The target is the bacillithiol system redox-active protein YtxJ from Flavobacteriaceae: MGFFDKFLKADEDTSKTPKKSIDWLEVKKVNDVETILETSKRQTAIVFKHSTRCPVSRMALNRFEAEADFDNSQVAFFFLDLIQYREVSNLIAEKFQVTHQSPQIIILQNQKIIGHFSHHEIQAEVVADLIN

The starting nanobody, numbered sequentially rather than by an antibody scheme: QVQLVESGGGLVQAGGSLRLSCAASESIDNFLFMGWFRQAPGPEREFVATILIRRDKPYYRNSVKGRFTISRDNAKNTVYLQMNNMKPEDTAVYYCAASKGSALGSAESADYWGQGTQVTVSS

Predicted structure:
Amino acid sequence: MGFFDKFLKADEDTSKTPKKSIDWLEVKKVNDVETILETSKRQTAIVFKHSTRCPVSRMALNRFEAEADFDNSQVAFFFLDLIQYREVSNLIAEKFQVTHQSPQIIILQNQKIIGHFSHHEIQAEVVADLIN
Amino acid sequence: QVQLVESGGGLVQAGGSLRLSCAASESIDNFLFMGWFRQAPGPEREFVATILIRRDKPYYRNSVKGRFTISRDNAKNTVYLQMNNMKPEDTAVYYCAASKGSALGSAESADYWGQGTQVTVSS
């Protein structure tokens, strides 16, 4: 079950307008957490925590990428491989006071957490509604 | 501590309408989402509707779209669920829920729960 089941408008808009792709900034080191916070002062920072060993996480990532249509000047996207970089994932949970989930999106503005979505709740439309 | 109190449950004939209320013990502006879940006989509470409080933006389970409406009254710290054209499959205990940081799309995302109110739809 999910309240996020809807038709994608992209098929109705068969014009040649390219869909914006996400320019992921990789999060690999503890210091990258400070980069996320600093970036959030000027852009909405979206941190996607992905498990490379979990099909649910892959499906969520693929769906988010397919449905996302965000202005790169207003939103910065950060990608964390939570299997490879467990220390960074643990720091994010501790520092941001958000219980770890996989997959999970954490959304920051002005160094504050404004929301976090996990599993099937990760929907580009809901994220867009939250940040606007 | 946060309390959520549901009211408005009862018996209604198929095709009828019912309005549920959920009064919060604090300002609903303190929550990110508020919403409604329901539990028919079985183990799980299923999502019905949620509202993103700051944007007044509702989200619905597909089977209730067009029939149910979630709304709020900030002065009364209350969220409502207007249920129209009700069907026997809507029979359940309805629970109010709230979250301070999560999307409230599953029962696991709720930070607070009400006690529940029974809704029964007869044919």

All structures and outcomes here are computed, and none has been checked by experiment.

## Mutant 1: G101P/G105K

Both changes fall in the binder's CDR3. Gly101 hydrogen-bonds backbone to backbone with the target's strand residue His116, and the Gly105 backbone bonds to target loop residues His120 and Glu121.

The pair is expected to reduce affinity sharply, and the starting design remains the baseline. No reliable complex emerges. Proline lacks a backbone NH and restricts the chain, which could disrupt pairing with the strand, but Lys105 may also be responsible.

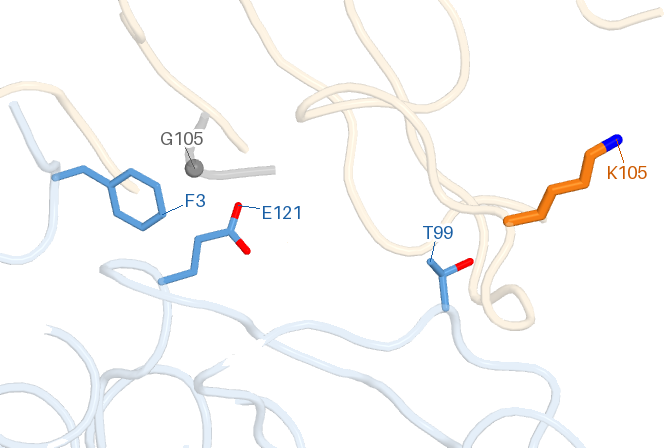
G105K laid onto the earlier pose near target Phe3, Thr99 and Glu121, with the old residue gray, the new one orange and the target blue. Here and below, any dashes link polar atoms that lie close in one sampled model; some don't hold up in repeat predictions, and the text doesn't count them.

## Mutant 2: G105H/S106H

The binder's Gly105 and Ser106 both hold target Glu121 through backbone hydrogen bonds, with Gly105 also reaching His120.

A large reduction in affinity is expected, so neither change is kept. The model cannot place this mutant with confidence. Two adjacent rings may be too bulky where the backbones approach so closely.

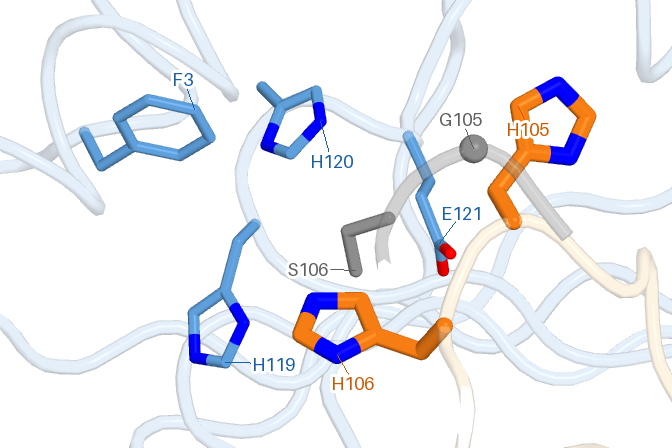
G105H/S106H with target Phe3, His119, His120 and Glu121.

## Mutant 3: Y59H/S106D

Binder Tyr59, in CDR2, rests against the target's Phe3 and helix residues Val126 and Asp129, hydrogen-bonding to the last. Binder Ser106 bonds to target Glu121.

These changes are expected to reduce affinity and are dropped. His59 retains Val126 and the Asp129 bond but loses Phe3. Asp106 touches target His120 instead of bonding to Glu121, and binder Lys57 loses its salt bridge to Asp129. A smaller ring, or an acid placed near Glu121, could account for the decline.

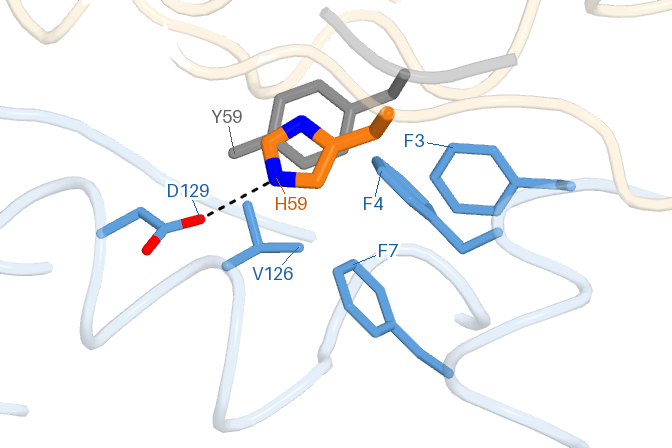
Y59H with target Phe3, Phe4, Phe7, Val126 and Asp129.

## Mutant 4: G105M

Binder Gly105, with no side chain, holds target His120 and Glu121 through its backbone.

Methionine here is expected to enhance affinity greatly, and this mutant becomes the baseline. Met105 keeps both bonds and reaches the target's Val126. Nearby, binder Ser102 gains a bond to the target's His116 backbone while Gly101 gives up one of its bonds to that residue. A flexible, nonpolar side chain probably fills space that glycine leaves empty.

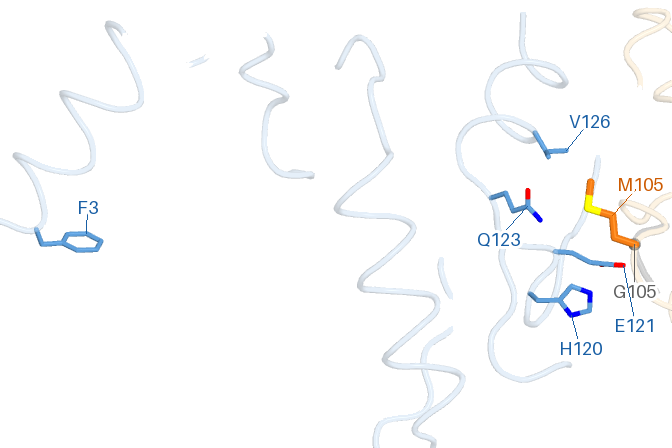
G105M with target Phe3, His120, Glu121, Gln123 and Val126.

## Mutant 5: E108Q

Glu108, in the binder's CDR3, only grazes target His119.

Removing its charge is expected to reduce affinity, so glutamate stays. Gln108 makes no lasting contact with the target. So small a difference in contacts does not explain the result, though the acid might help shape CDR3.

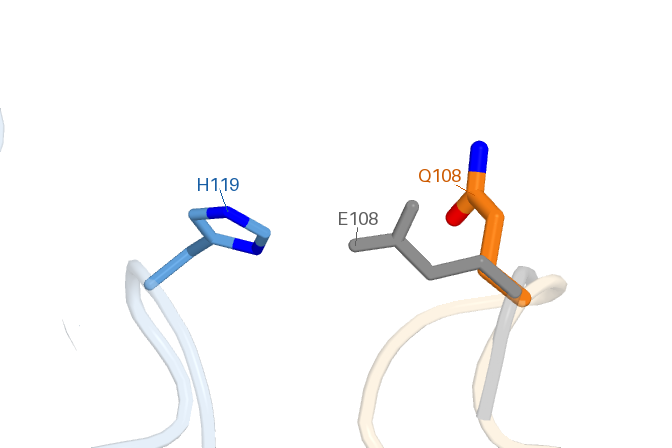
E108Q beside target His119.

## Mutant 6: S102G/M105R

Binder Ser102 hydrogen-bonds to the target's His116 backbone and to Glu121. Binder Met105 bonds to His120 and Glu121 and leans on Val126.

Expected affinity is greatly reduced, with no trustworthy binding geometry, and the baseline stands. Arginine may fit poorly in the partly nonpolar space that methionine occupies. Lysine and histidine at 105 also appear in mutants that cannot be placed, but each comes with a second change, as arginine does here.

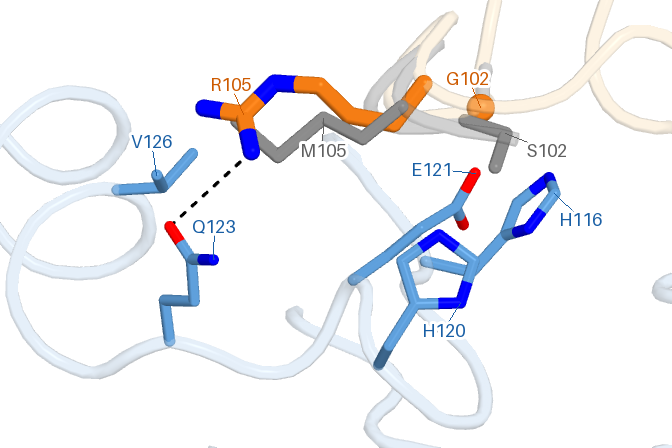
S102G/M105R with target His116, His120, Glu121, Gln123 and Val126.

## Mutant 7: R55K/G101L

Arg55, in the binder's CDR2, bonds to the backbone of target Asp129 and touches the terminal Asn132. Binder Gly101 pairs with the target's His116 backbone.

Together the changes are expected to enhance affinity, and both enter the baseline. Lys55 bonds to the Asn132 backbone. Leu101 preserves the pairing and lies along the target strand from Ile113 to His116, although binder Ser102 loses both hydrogen bonds. Covering the strand's nonpolar surface is a plausible source of the gain, but Lys55 may contribute.

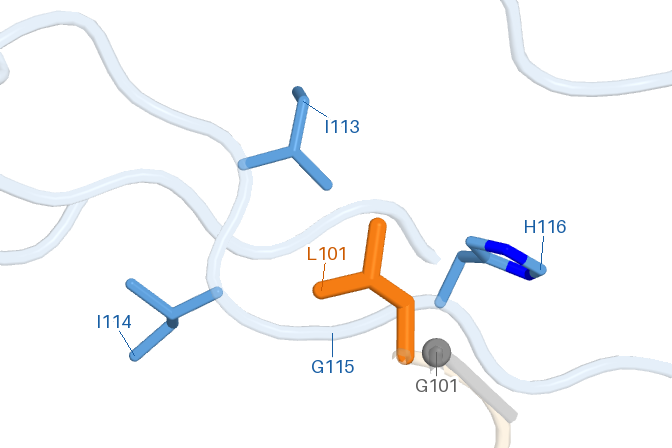
G101L with target Ile113, Ile114, Gly115 and His116.

## Mutant 8: L32F

The binder's CDR1 residue Leu32 sits just within reach of target Ile114, Gly115 and Leu130.

Phenylalanine is expected to reduce affinity substantially and is not kept. Phe32 presses against Gly115 and Leu130, and binder Ala103 gains a backbone bond to target His116, but binder Phe33 loses contact with target Phe117. The larger ring probably displaces its neighbor, so an apparent gap need not be spare room.

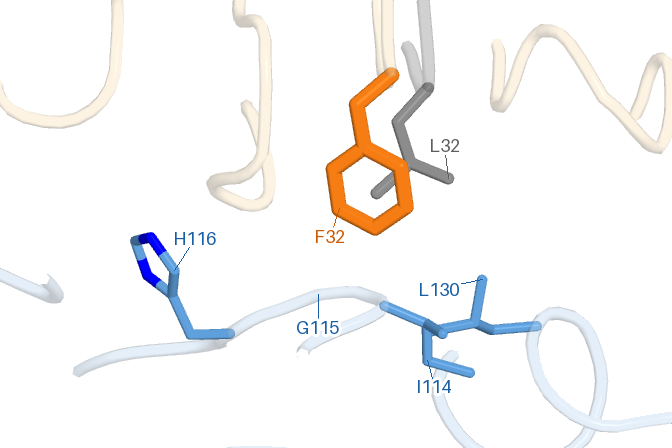
L32F with target Ile114, Gly115, His116 and Leu130.

## Mutant 9: K57N/A103T

Lys57, in the binder's CDR2, forms salt bridges with target Glu125 and Asp129. Ala103, in CDR3, nestles against target Phe117 and Glu121.

This combination is expected to reduce affinity by a wide margin, leaving the baseline unchanged. Asn57 manages only a hydrogen bond to Asp129. Thr103 still touches Phe117 and bonds to Glu121, but binder Phe33 and Met105 lose target Phe117 and Val126, respectively. The branched threonine may crowd the interface, and the lost charge may add to the cost.

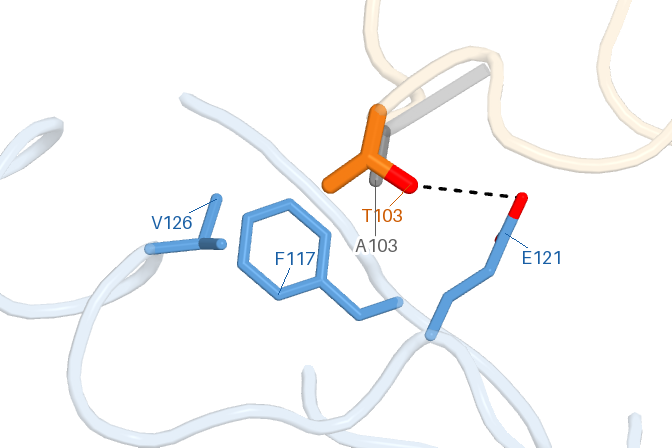
A103T with target Phe117, Glu121 and Val126.

## Mutant 10: S102K/A103G

Binder Ser102 now only brushes target His116 and Phe117, while binder Ala103 sits against Phe117 and Glu121.

Enhanced affinity is expected, making this mutant the baseline. Lys102 lies against His116, and Gly103 touches the target only lightly. Binder Met105 trades target Val126 for Gln123, binder Leu101 loses target Gly115, and binder Lys57 loses its Asp129 salt bridge. The contacts alone do not explain the gain; perhaps glycine lets CDR3 settle differently while lysine covers the histidine ring.

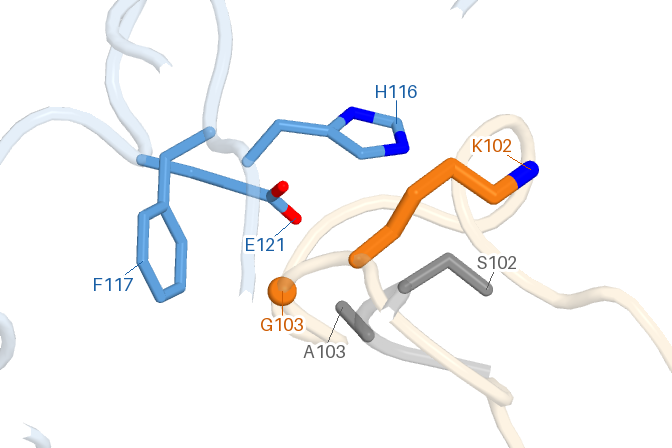
S102K/A103G with target His116, Phe117 and Glu121.

## Mutant 11: Y59R/K102Q

Binder Tyr59 touches target Val126 and hydrogen-bonds to Asp129, and binder Lys102 rests on target His116.

The expected result is a steep reduction in affinity, and both changes are discarded. Arg59 keeps Val126 and forms salt bridges with target Glu125 and Asp129, and Gln102 still meets His116. However, binder Met105 loses target Gln123. Exposed salt bridges compete with water and may be a poor exchange for an aromatic ring.

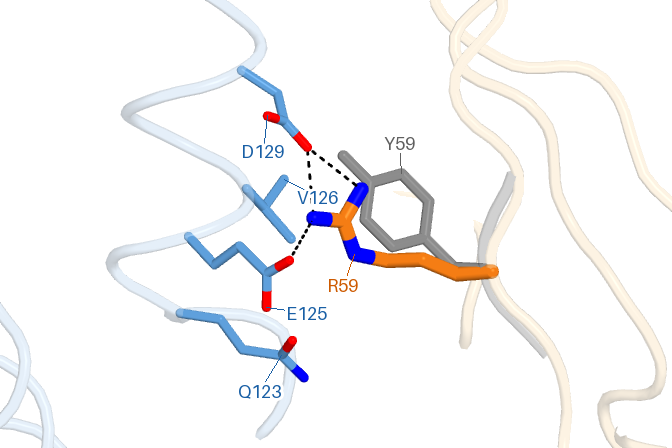
Y59R with target Gln123, Glu125, Val126 and Asp129.

## Mutant 12: R54M/Y59R

Arg54, in the binder's CDR2, has no persistent target contact. Binder Tyr59 again starts against target Val126 and Asp129.

This pairing is expected to reduce affinity, so the baseline holds. Met54 stays clear of the target, Arg59 forms the same two salt bridges, and binder Met105 again loses target Gln123. The repetition points toward Y59R as a liability, and the previous mutant's larger drop hints that Lys102 matters too, though neither is tested alone.

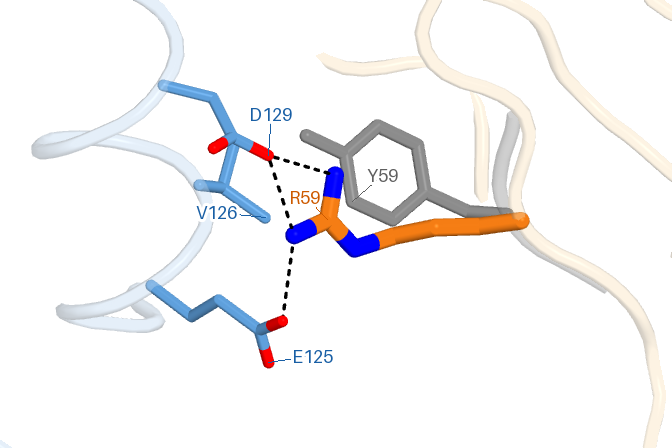
Y59R with target Glu125, Val126 and Asp129.

## Mutant 13: L101V/L104Q

In CDR3, binder Leu101 touches target Ile114 and pairs with the His116 backbone. Binder Leu104 just skims target Glu121.

Affinity is expected to be much reduced, and both leucines stay. Val101 keeps the pairing but contacts Gly115 and His116 instead of Ile114, while Gln104 remains peripheral. Binder Lys57 regains its Asp129 salt bridge and binder Gly103 gains a backbone bond to His116, yet the Met105 side chain pulls away from target Glu121 and Gln123. Valine may be too short to reach Ile114, or Leu104 may support the loop's shape.

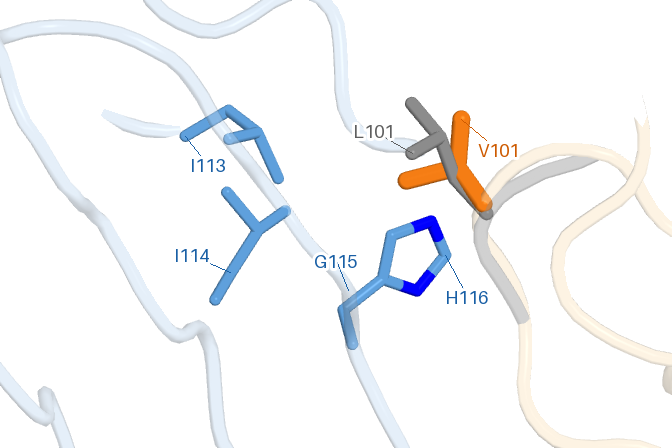
L101V with target Ile113, Ile114, Gly115 and His116.

## Mutant 14: L104K

Binder Leu104 has only its glancing contact with target Glu121.

On its own, lysine is expected to reduce affinity severely, and it is rejected. No dependable complex is found, even though an acid lies nearby. Leucine's slight target contact cannot explain this. Taken with L104Q, the result suggests that a nonpolar side chain here helps hold CDR3 in shape.

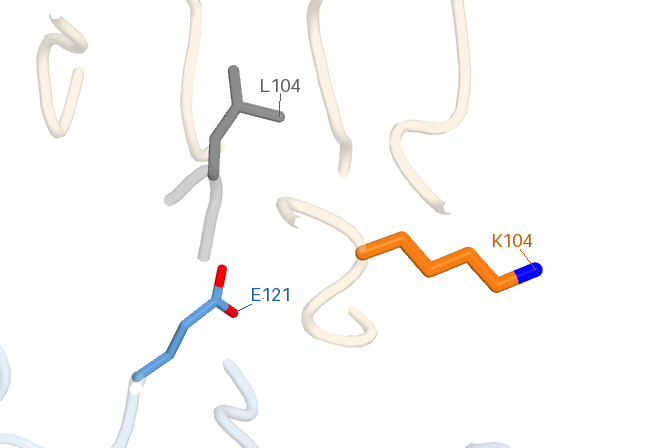
L104K laid onto the earlier pose beside target Glu121.

## Mutant 15: K55S

Binder Lys55 hydrogen-bonds to the backbone of target Asn132.

Serine is expected to leave affinity essentially unchanged, and the baseline keeps lysine. Ser55 loses the bond and makes only faint contact with target Asp129. The bond therefore seems dispensable, which favors G101L as the main contributor in mutant 7.

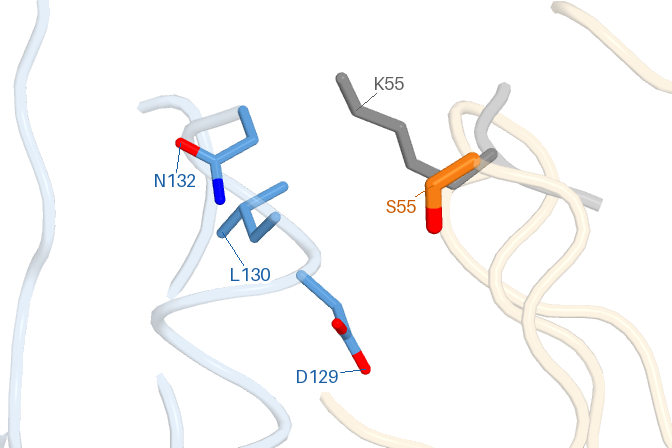
K55S with target Asp129, Leu130 and Asn132.

## What the predictions favor

The best design overall is mutant 10, which carries R55K/G101L/S102K/A103G/G105M. Its interface is modelled with confidence, and it is expected to enhance affinity greatly over the start.

Its sequence is: QVQLVESGGGLVQAGGSLRLSCAASESIDNFLFMGWFRQAPGPEREFVATILIRKDKPYYRNSVKGRFTISRDNAKNTVYLQMNNMKPEDTAVYYCAASKLKGLMSAESADYWGQGTQVTVSS

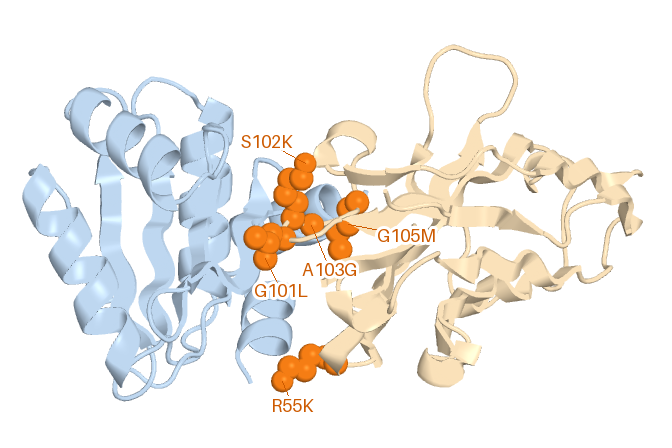
The final complex, with the target pale blue, the binder pale orange and side chains that differ from the start as orange spheres.

The predictions favor a CDR3 that bonds to the target's His116 through the backbone at binder position 101, and to Glu121 through the backbones at 105 and 106 and through Ser109. Flexible, nonpolar side chains suit this arrangement: leucine at 101 against target Ile114, and methionine at 105, the clearest single gain, against Glu121 and Gln123. Lysine at 102 and glycine at 103 are favored as a pair. Binder Leu32, Leu104 and Glu108 are worth keeping despite their slight contacts.

Outside CDR3, binder Phe33 meets target Phe117, while Leu52, Lys57 and Tyr59 cover the target helix at Val126, Asp129 and Leu130. Tyrosine is preferred at 59, where it offers both a ring and a hydrogen bond, whereas position 55 appears tolerant.

The predictions disfavor a larger ring at 32, polar or charged side chains at 104 and loss of the acid at 108. On the weaker evidence of paired changes, they also disfavor proline or valine at 101, threonine at 103, basic residues at 105, and histidine or aspartate at 106. Extra salt bridges to the target's acidic helix do not, by themselves, signal higher predicted affinity.